Substitutions in a minibinder against a Streptomyces protein tyrosine phosphatase

The target is a protein from an unclassified Streptomyces, annotated as a protein tyrosine phosphatase; the sequence used may be a single domain of it. The binding site spans helices, strands and loops, and is met by the N-terminal loop and two helices of a 94-residue minibinder. Nothing has been assayed, and all structures and effects on binding come from a model.

Target sequence: MNDLRFRLASDTDLPAVVRLRDHAARWMLARGVTGQWRPGELDAEPFRKIMESGELWLAEKADAIVGAWELWWEDEDAWGPRSSSAGYVHRLMVDHAEVPPGTGRRLLRAAERRVAGTGRELVRLDCLAANARLNAYYLAVGYRAVGVKEGKPQPDGSSKSFTLLEKSVRAGGETASFR

Starting binder: SDNFPDDDGWRRLSDRELQIILARLVESIDNEPVFVVRLHALLPGRISAEDFERLLALVRRGASEDEIRDFLRRSARGVSDEIIDAMAEVLANR

A model of the two together, with the target as the first chain:
């Protein structure tokens, strides 16, 4: 049985989170996934900042940290000002050497449950518009593409635009009713 | 852009999942950027970037179902005839 436990991070966890980020970056490069993450790119400080303004969550398997994600409560840079209450998922990552395929989906579901538990209506995230595989992934797990934030065109005609994706947690999640 | 939820962020979609995305493609007919994203998501790793741009050009100028079907059969790899036919019908009637 592959039990995962989810908990909020503390300052003492940050070295492990940085190692996890670097591992995920190396894993991407080893598989030819470029233009995403680079090893050594982040230290602990961006994660510590999110612990103050949002939440940094960890996934544990047998006392080892095998995944993490961030929840932000606003994201004006990507989504602009919004009237709907939402949780924004960022830096969702897994230790692919330690967990089976599909573990990232379990983390995403945990993030969705947490957002619903706060009484918010929506989970939001974004991905590169040109990344057909990642867009297909989010569409397959119930996200709806609601827009594309345009980036600068490159001379070769390519685009660095981002798909804006959201999923209602009220319809598919735990009802935070007084029942 | 900064989430990495699975091994390579990809798995092969089932025929049922493909049919769901096809239905949503029709729903996005009035939202060009979303339409493009959904169309591309039906063909991950199965069409070159150059041929995808050519497909978009065909759709935008109102090419016939036969023209689109013939193009998809030449340019998309590993896609069943049933899915190609369904895509051509949807795209020609956009």
């Amino acid at each position: 049985m592959n039990d995962l436990r989810f908990r909020l991070a503390s300052d003492t966890d940050l070295p492990a989170v940085v190692r996890l980020r670097d591992h995920a970056a190396r894993w991407m490069l080893a598989r030819g996934v470029t233009g995403q993450w680079r090893p050594g790119e982040l230290d602990a400080e961006p994660f510590r900042k999110i612990m103050e303004s949002g939440e940094l969550w960890l996934a544990e398997k047998a006392d080892a940290i095998v995944g993490a994600w961030e929840l932000w409560w606003e994201d004006e840079d990507a989504w602009g000002p919004r009237s709907s209450s939402a949780g924004y998922v960022h830096r969702l990552m897994v230790d692919h050497a330690e967990v089976p395929p599909g573990t990232g989906r379990r983390l995403l579901r945990a993030a969705e449950r947490r957002v619903a538990g706060t009484g918010r209506e929506l989970v939001r995230l974004d991905c590169l518009a040109a990344n057909a595989r990642l867009n297909a992934y989010y569409l397959a797990v119930g996200y709806r593409a609601v827009g594309v934030k345009e980036g600068k065109p490159q001379p070769d005609g390519s685009s660095k635009s981002f798909t804006l994706l959201e999923k209602s947690v009220r319809a598919g999640g735990e009802t935070a009713s007084f029942r | 852009s900064d989430n990495f939820p699975d091994d390579d962020g990809w798995r092969r979609l089932s025929d049922r999942e493909l049919q769901i995305i096809l239905a949503r493609l029709v729903e996005s007919i009035d939202n060009e950027p979303v339409f493009v994203v959904r169309l591309h998501a039906l063909l991950p790793g199965r069409i070159s970037a150059e041929d995808f741009e050519r497909l978009l050009a065909l759709v935008r100028r109102g090419a016939s179902e036969d023209e689109i079907r013939d193009f998809l059969r030449r340019s998309a790899r590993g896609v069943s005839d049933e899915i190609i036919d369904a895509m051509a019908e949807v795209l020609a009637n956009r």

Each design is built on, and compared with, the current lead, which is initially the starting binder. Substituted residues always belong to the binder, and their contact partners to the target.

The first design, W10L, replaces a loop tryptophan that rests against target R133. In silico, its affinity is on par with the current lead, and it is not retained. Leucine still meets R133, suggesting that a smaller hydrophobic side chain suffices there. Elsewhere, binder D8 gains a hydrogen bond to the G102 backbone, while binder S1 leaves F162 and binder R24 loses its bond to the L139 backbone.

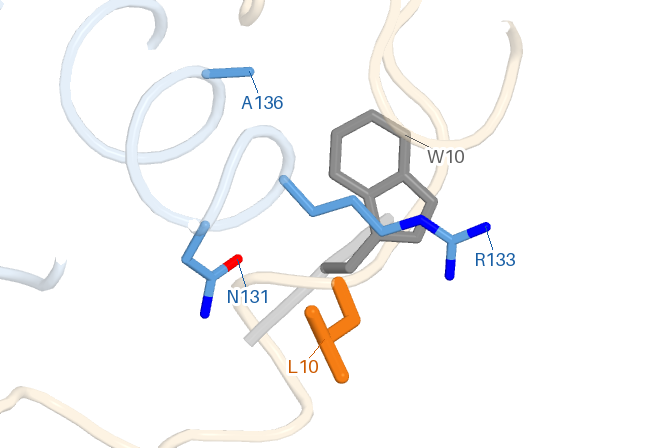
W10L near target N131, R133 and A136, with the old side chain in gray, the new one in orange and target residues in blue. Each close-up shows one of several predicted models, with close polar atoms joined by dashes; a bond that most other predictions lack is treated as absent in the text.

D7I+V34A+G45H alters D7, which lies against target P101, V34 in helix 2, which contacts A145 and G147, and G45, which grazes R133. This variant is predicted to be a much weaker binder and is set aside. The model cannot place it reliably, so the loss cannot be traced to one substitution.

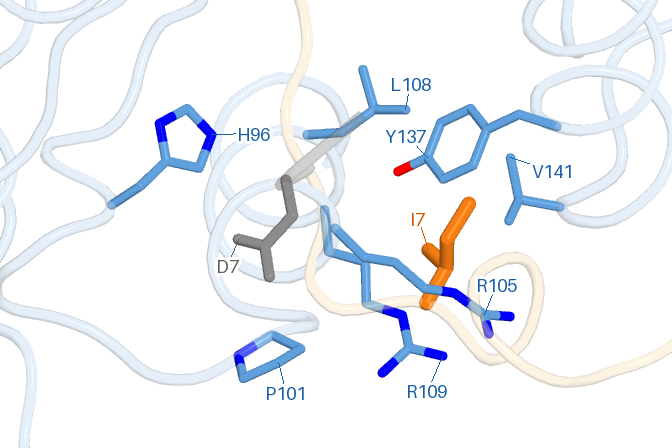
D7I, overlaid on the earlier pose, with target P101, R105 and Y137.

A41L enlarges a helix 2 alanine that sits against target N135 and A136. Introducing it sharply lowers predicted affinity, and the current lead stands. No dependable complex emerges, but the likely cause is crowding: a methyl group fits against this target helix, whereas leucine may push the two helices apart.

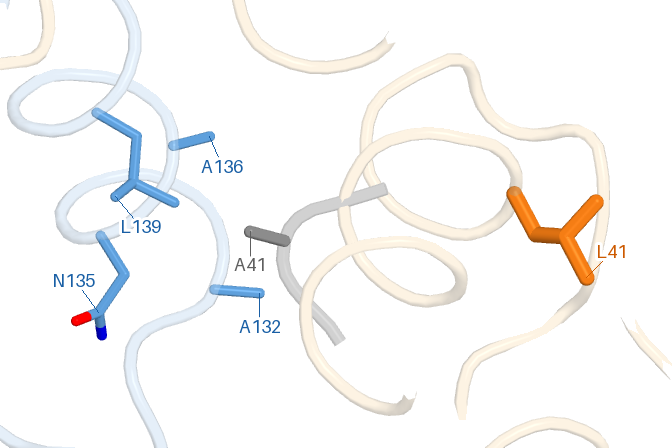
A41L, overlaid on the earlier pose, with target A132, N135, A136 and L139.

P44A replaces the proline just beyond helix 2, which touches target A132 and R133. With this substitution, the binder's hold is expected to tighten greatly, and the design becomes the current lead. Alanine touches the same residues, and binder R24 loses its bond to the L139 backbone, so the contacts do not explain the gain. Removing the proline ring may let the end of the helix settle more comfortably.

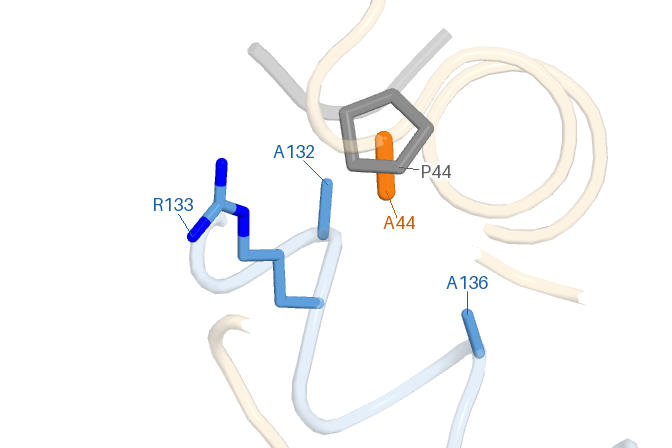
P44A with target A132, R133 and A136.

D8V changes a loop aspartate that only brushes target P101. When it is introduced into the current lead, predicted binding weakens, and D8 is kept. Valine finds no lasting partner. So marginal a contact explains little, though aspartate may suit the loop's shape or exposure to water better.

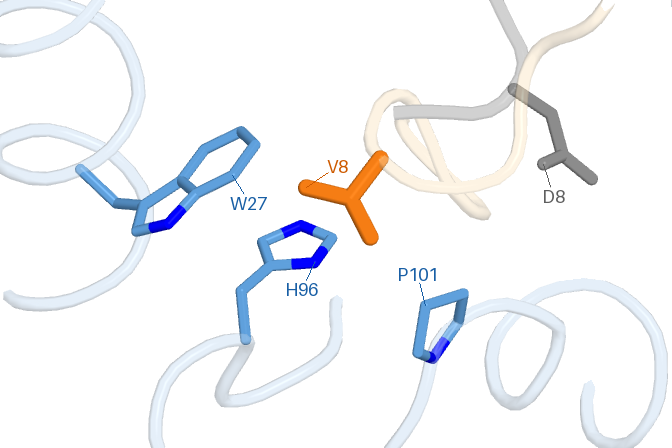
D8V, with the previous binder overlaid on the new pose, near target W27, H96 and P101.

P5E+D6H+I21Y changes both the loop and helix 1. P5 contacts target G104, L134 and Y137 and forms a backbone hydrogen bond with G104, D6 bonds to the G102 backbone, and I21 rests on L139. Once these substitutions are in the sequence, computed affinity is higher, and this becomes the current lead, with P44A retained. E5 forms a salt bridge with R31. H6 lies against L92, G104 and Y137, taking over part of the proline's former site, and hydrogen-bonds to Y138. Y21 stays on L139 and adds a bond to its backbone. Binder L13 also reaches A140, while binder N3 gives up its contacts with L92. Charge pairing, and rings that can both pack and hydrogen-bond, plausibly underlie the gain, but no substitution can be credited alone.

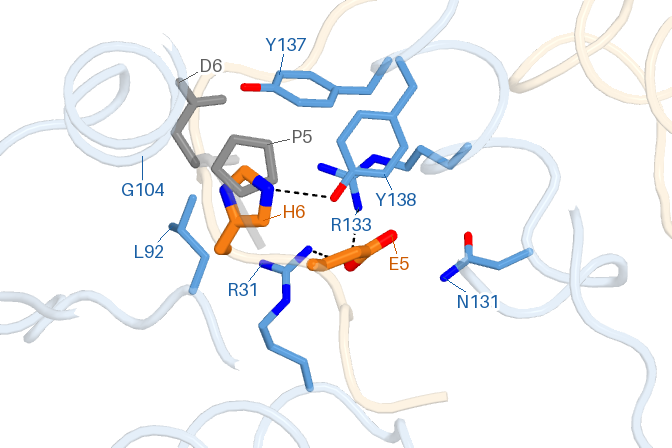
P5E and D6H, with the previous binder overlaid on the new pose, near target R31, L92, G104, Y137 and Y138.

D7M+H40S+A44K affects D7, which now bonds to the backbone of target G102 and R105, along with H40 and A44, which both touch A132. In silico, affinity falls far below that of the current lead, and the design is dropped. Its binding mode is unresolved. Lost loop hydrogen bonds, a smaller residue at 40, or a lysine near the positive target R133 could each contribute.

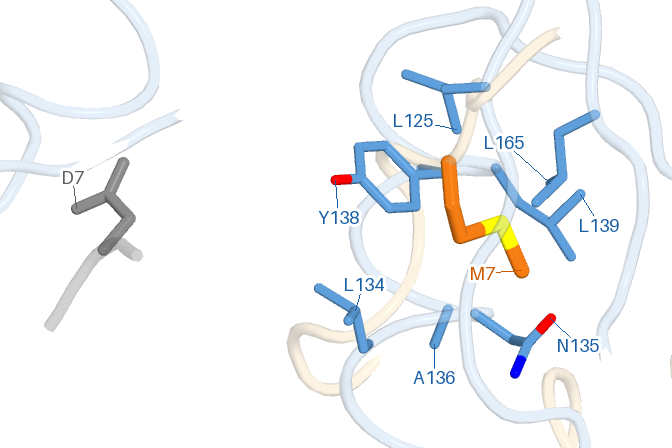
D7M, overlaid on the earlier pose, with target L134, N135, Y138 and L139.

N3E replaces an asparagine that contacts target H90 and hydrogen-bonds to the backbone of V89 and R91. The variant is modelled as a weaker binder, so N3 stays. Glutamate makes no persistent contact, and binder D2 no longer sits against H90. Asparagine's short amide can both donate and accept hydrogen bonds, whereas the longer carboxylate only accepts them and is probably a poorer match for this backbone.

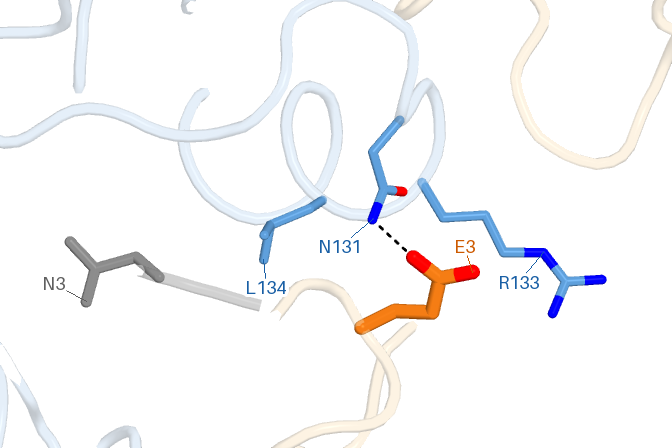
N3E, with the previous binder overlaid on the new pose, near target N131, R133 and L134.

S1T+Y21V+H40I changes three separate parts of the interface. S1 bonds to the side chain and backbone of target D126 and touches C127 and F162, Y21 engages L139, and H40 meets A132. Introducing these substitutions lowers predicted affinity markedly, and none is kept. The model gives no trustworthy arrangement. Valine lacks tyrosine's hydroxyl and reach, and the branched residues at 1 and 40 may fit poorly, but these effects cannot be separated.

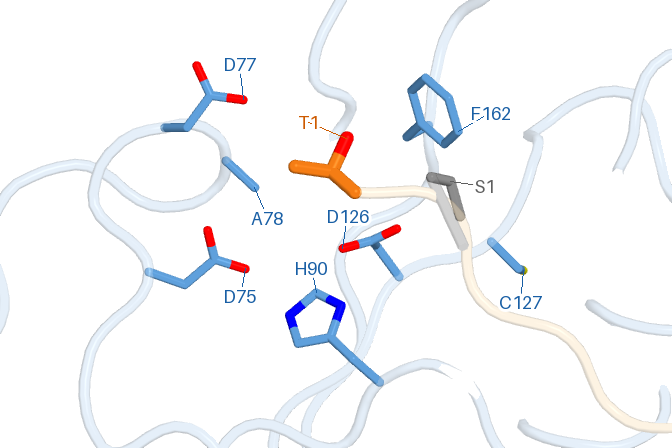
S1T with target H90, D126, C127 and F162.

F4V+E5P+A44R alters F4, which lies against target M28, Q36 and W37, E5, which pairs with R31, and A44 beside A132. With these present, the binder's hold is expected to loosen greatly, and the current lead is unchanged. The position of the variant is uncertain. Proline cannot form the salt bridge and arginine may crowd A132, although the smaller residue at 4 cannot be excluded here.

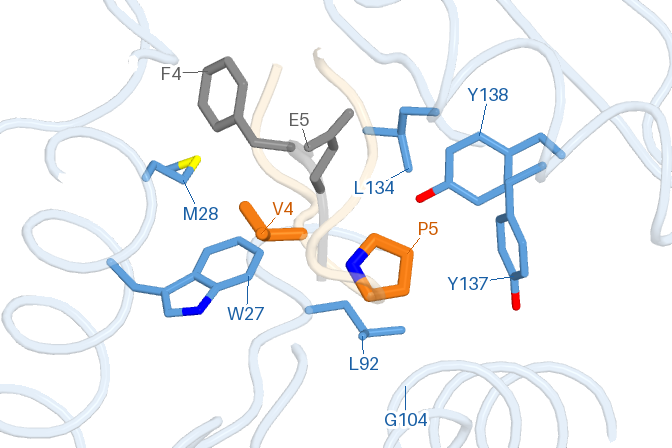
F4V and E5P with target W27, M28, L92, G104 and Y137.

V37L lengthens a helix 2 valine nestled among target A129, N135, V148 and T163. When it is introduced, predicted binding is severely weakened, and valine is retained. No reliable complex is obtained. Both residues are hydrophobic, so shape is the probable cause: as at position 41, there seems to be little room for leucine.

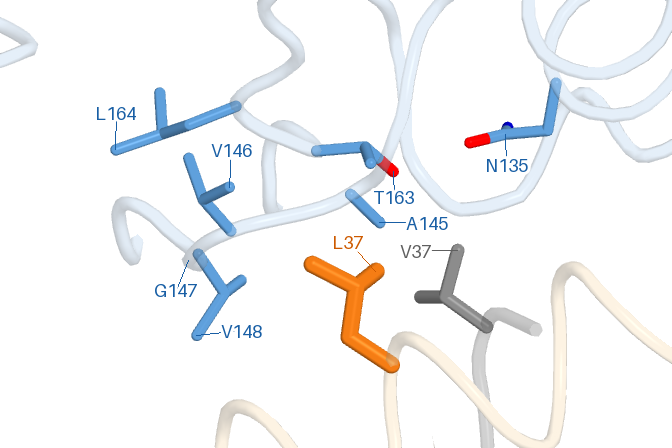
V37L with target N135, G147, V148 and T163.

S1D+D2G+D7R changes three polar loop residues. S1 bonds to target D126, D7 bonds to the G102 and R105 backbone, and D2 forms a hydrogen bond with H90 and a salt bridge with R91, despite lying near the acidic E70. Once these are in the sequence, computed affinity is far lower, and the design is discarded. No clear binding mode remains. Any could be responsible, since D1 would face the like charge of D126, glycine cannot pair with R91, and R7 would approach the positive R105.

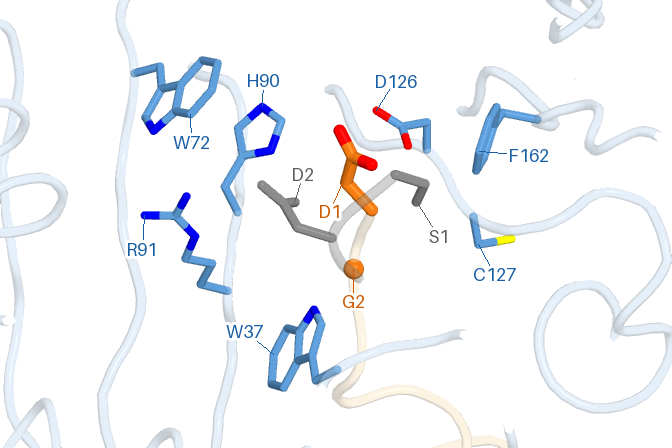
S1D and D2G, overlaid on the earlier pose, with target H90, R91, D126 and F162.

D2M+E17I+R38V replaces three charged residues with hydrophobic ones. D2 engages target H90 and R91, E17 skims A140, and R38 touches A145 and bonds to its backbone while lying near the positive R144. In silico, affinity declines, and the current lead is kept. M2 moves to D126, I17 has no stable partner, and V38 only grazes L139 and A145. Binder Y21 reaches A140 as L13 leaves it, and target R144 gains a salt bridge with binder E27 but now has binder R24 nearby. The polar bonds lost at 2 and 38 probably outweigh these gains.

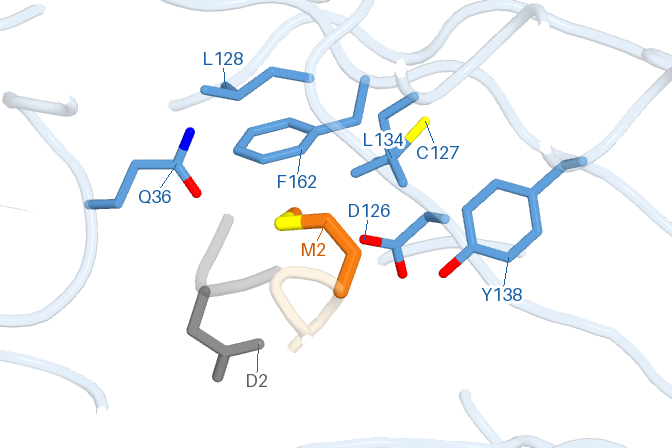
D2M, with the previous binder overlaid on the new pose, near target D126, C127 and F162.

N3A+H40F+A44E changes N3, which bonds to the backbone of target V89 and R91, and the two residues against A132. The variant is predicted to be a far weaker binder and is not carried forward. It cannot be positioned with any certainty. Losing the amide at 3 would fit the N3E result, though added bulk at 40 or 44 may also matter.

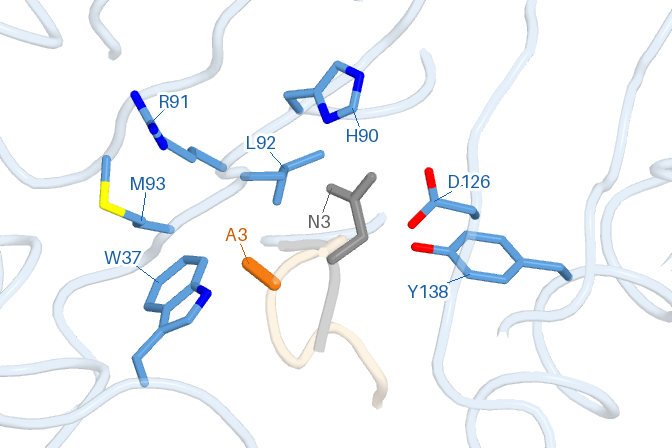
N3A with target H90, R91 and L92.

D2N+F4Y+A44R modifies D2 at target H90 and R91, F4 at M28, Q36 and W37, and A44 at A132. Introducing them lowers predicted affinity steeply, so the current lead remains. The model settles on no convincing complex. Asparagine forfeits the salt bridge and tyrosine adds a hydroxyl to accommodate. Every design with a long, charged residue at 44 has also fared badly, although none tests that change alone.

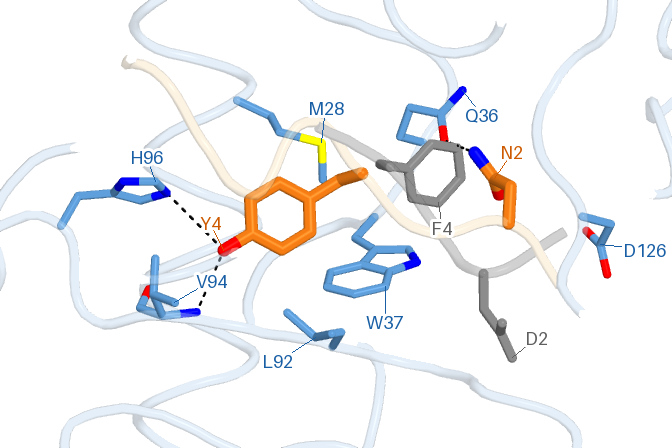
F4Y and D2N with target M28, Q36, W37 and D126.

F4V+D7S+G9S shrinks F4, which contacts target M28, Q36 and W37, and D7, which bonds to the G102 and R105 backbone, and gives a side chain to G9, which brushes P101 and G102. With these present, the binder's hold is expected to stay about the same, and the current lead is not replaced. V4 keeps the phenylalanine's partners, S7 only grazes R133, and S9 rests on P101. Neither the ring at 4 nor the bonds from D7 appear essential in this setting, which shifts suspicion for the F4V+E5P+A44R result toward E5P or A44R.

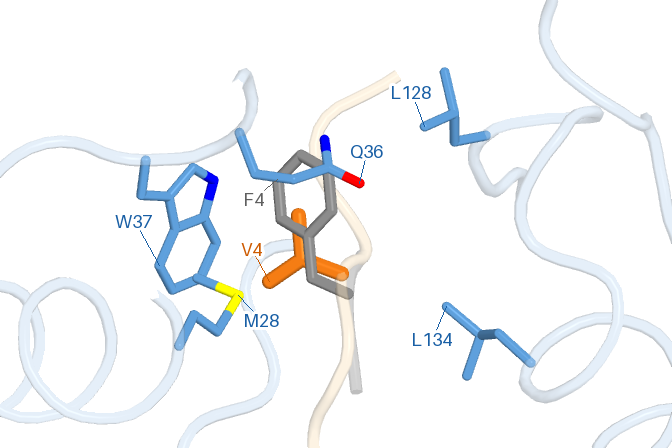
F4V with target M28, Q36 and W37.

The best design overall is P5E+D6H+I21Y+P44A. It is predicted to bind far better than the starting binder, and its interface is modelled with confidence.

Final binder: SDNFEHDDGWRRLSDRELQIYLARLVESIDNEPVFVVRLHALLAGRISAEDFERLLALVRRGASEDEIRDFLRRSARGVSDEIIDAMAEVLANR

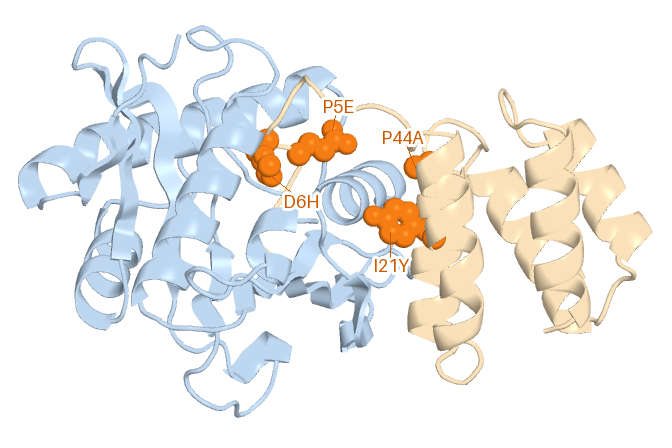
The final complex, with the target in pale blue, the binder in pale orange and side chains that differ from the start as orange spheres.

Against this target, the predictions favor a polar N-terminal loop and a close-fitting helix 2. In the binder's loop, N3 supplies an amide for the target backbone at V89 and R91, and aspartate is preferred to valine at 8, where it pairs with target R31 in the final complex. Binder S1 at target D126 and binder D2 at H90 and R91 also seem worth keeping, though they were changed only in combination. An acid at 5 for target R31, histidine at 6 for Y137 and Y138, and tyrosine at 21 for L139 are favored as a set. Positions 4 and 10 can accept smaller hydrophobic residues, and 7 and 9 tolerate serine alongside V4.

Along helix 2 and just beyond it, the predictions favor compact side chains: valine at 37, alanine at 41, and alanine over proline at 44. The clearest changes to avoid are leucine at 37 or 41, followed by glutamate at 3 and valine at 8. Long, charged residues at 44 and replacements for H40 are disfavored less certainly, because they appear only alongside other substitutions.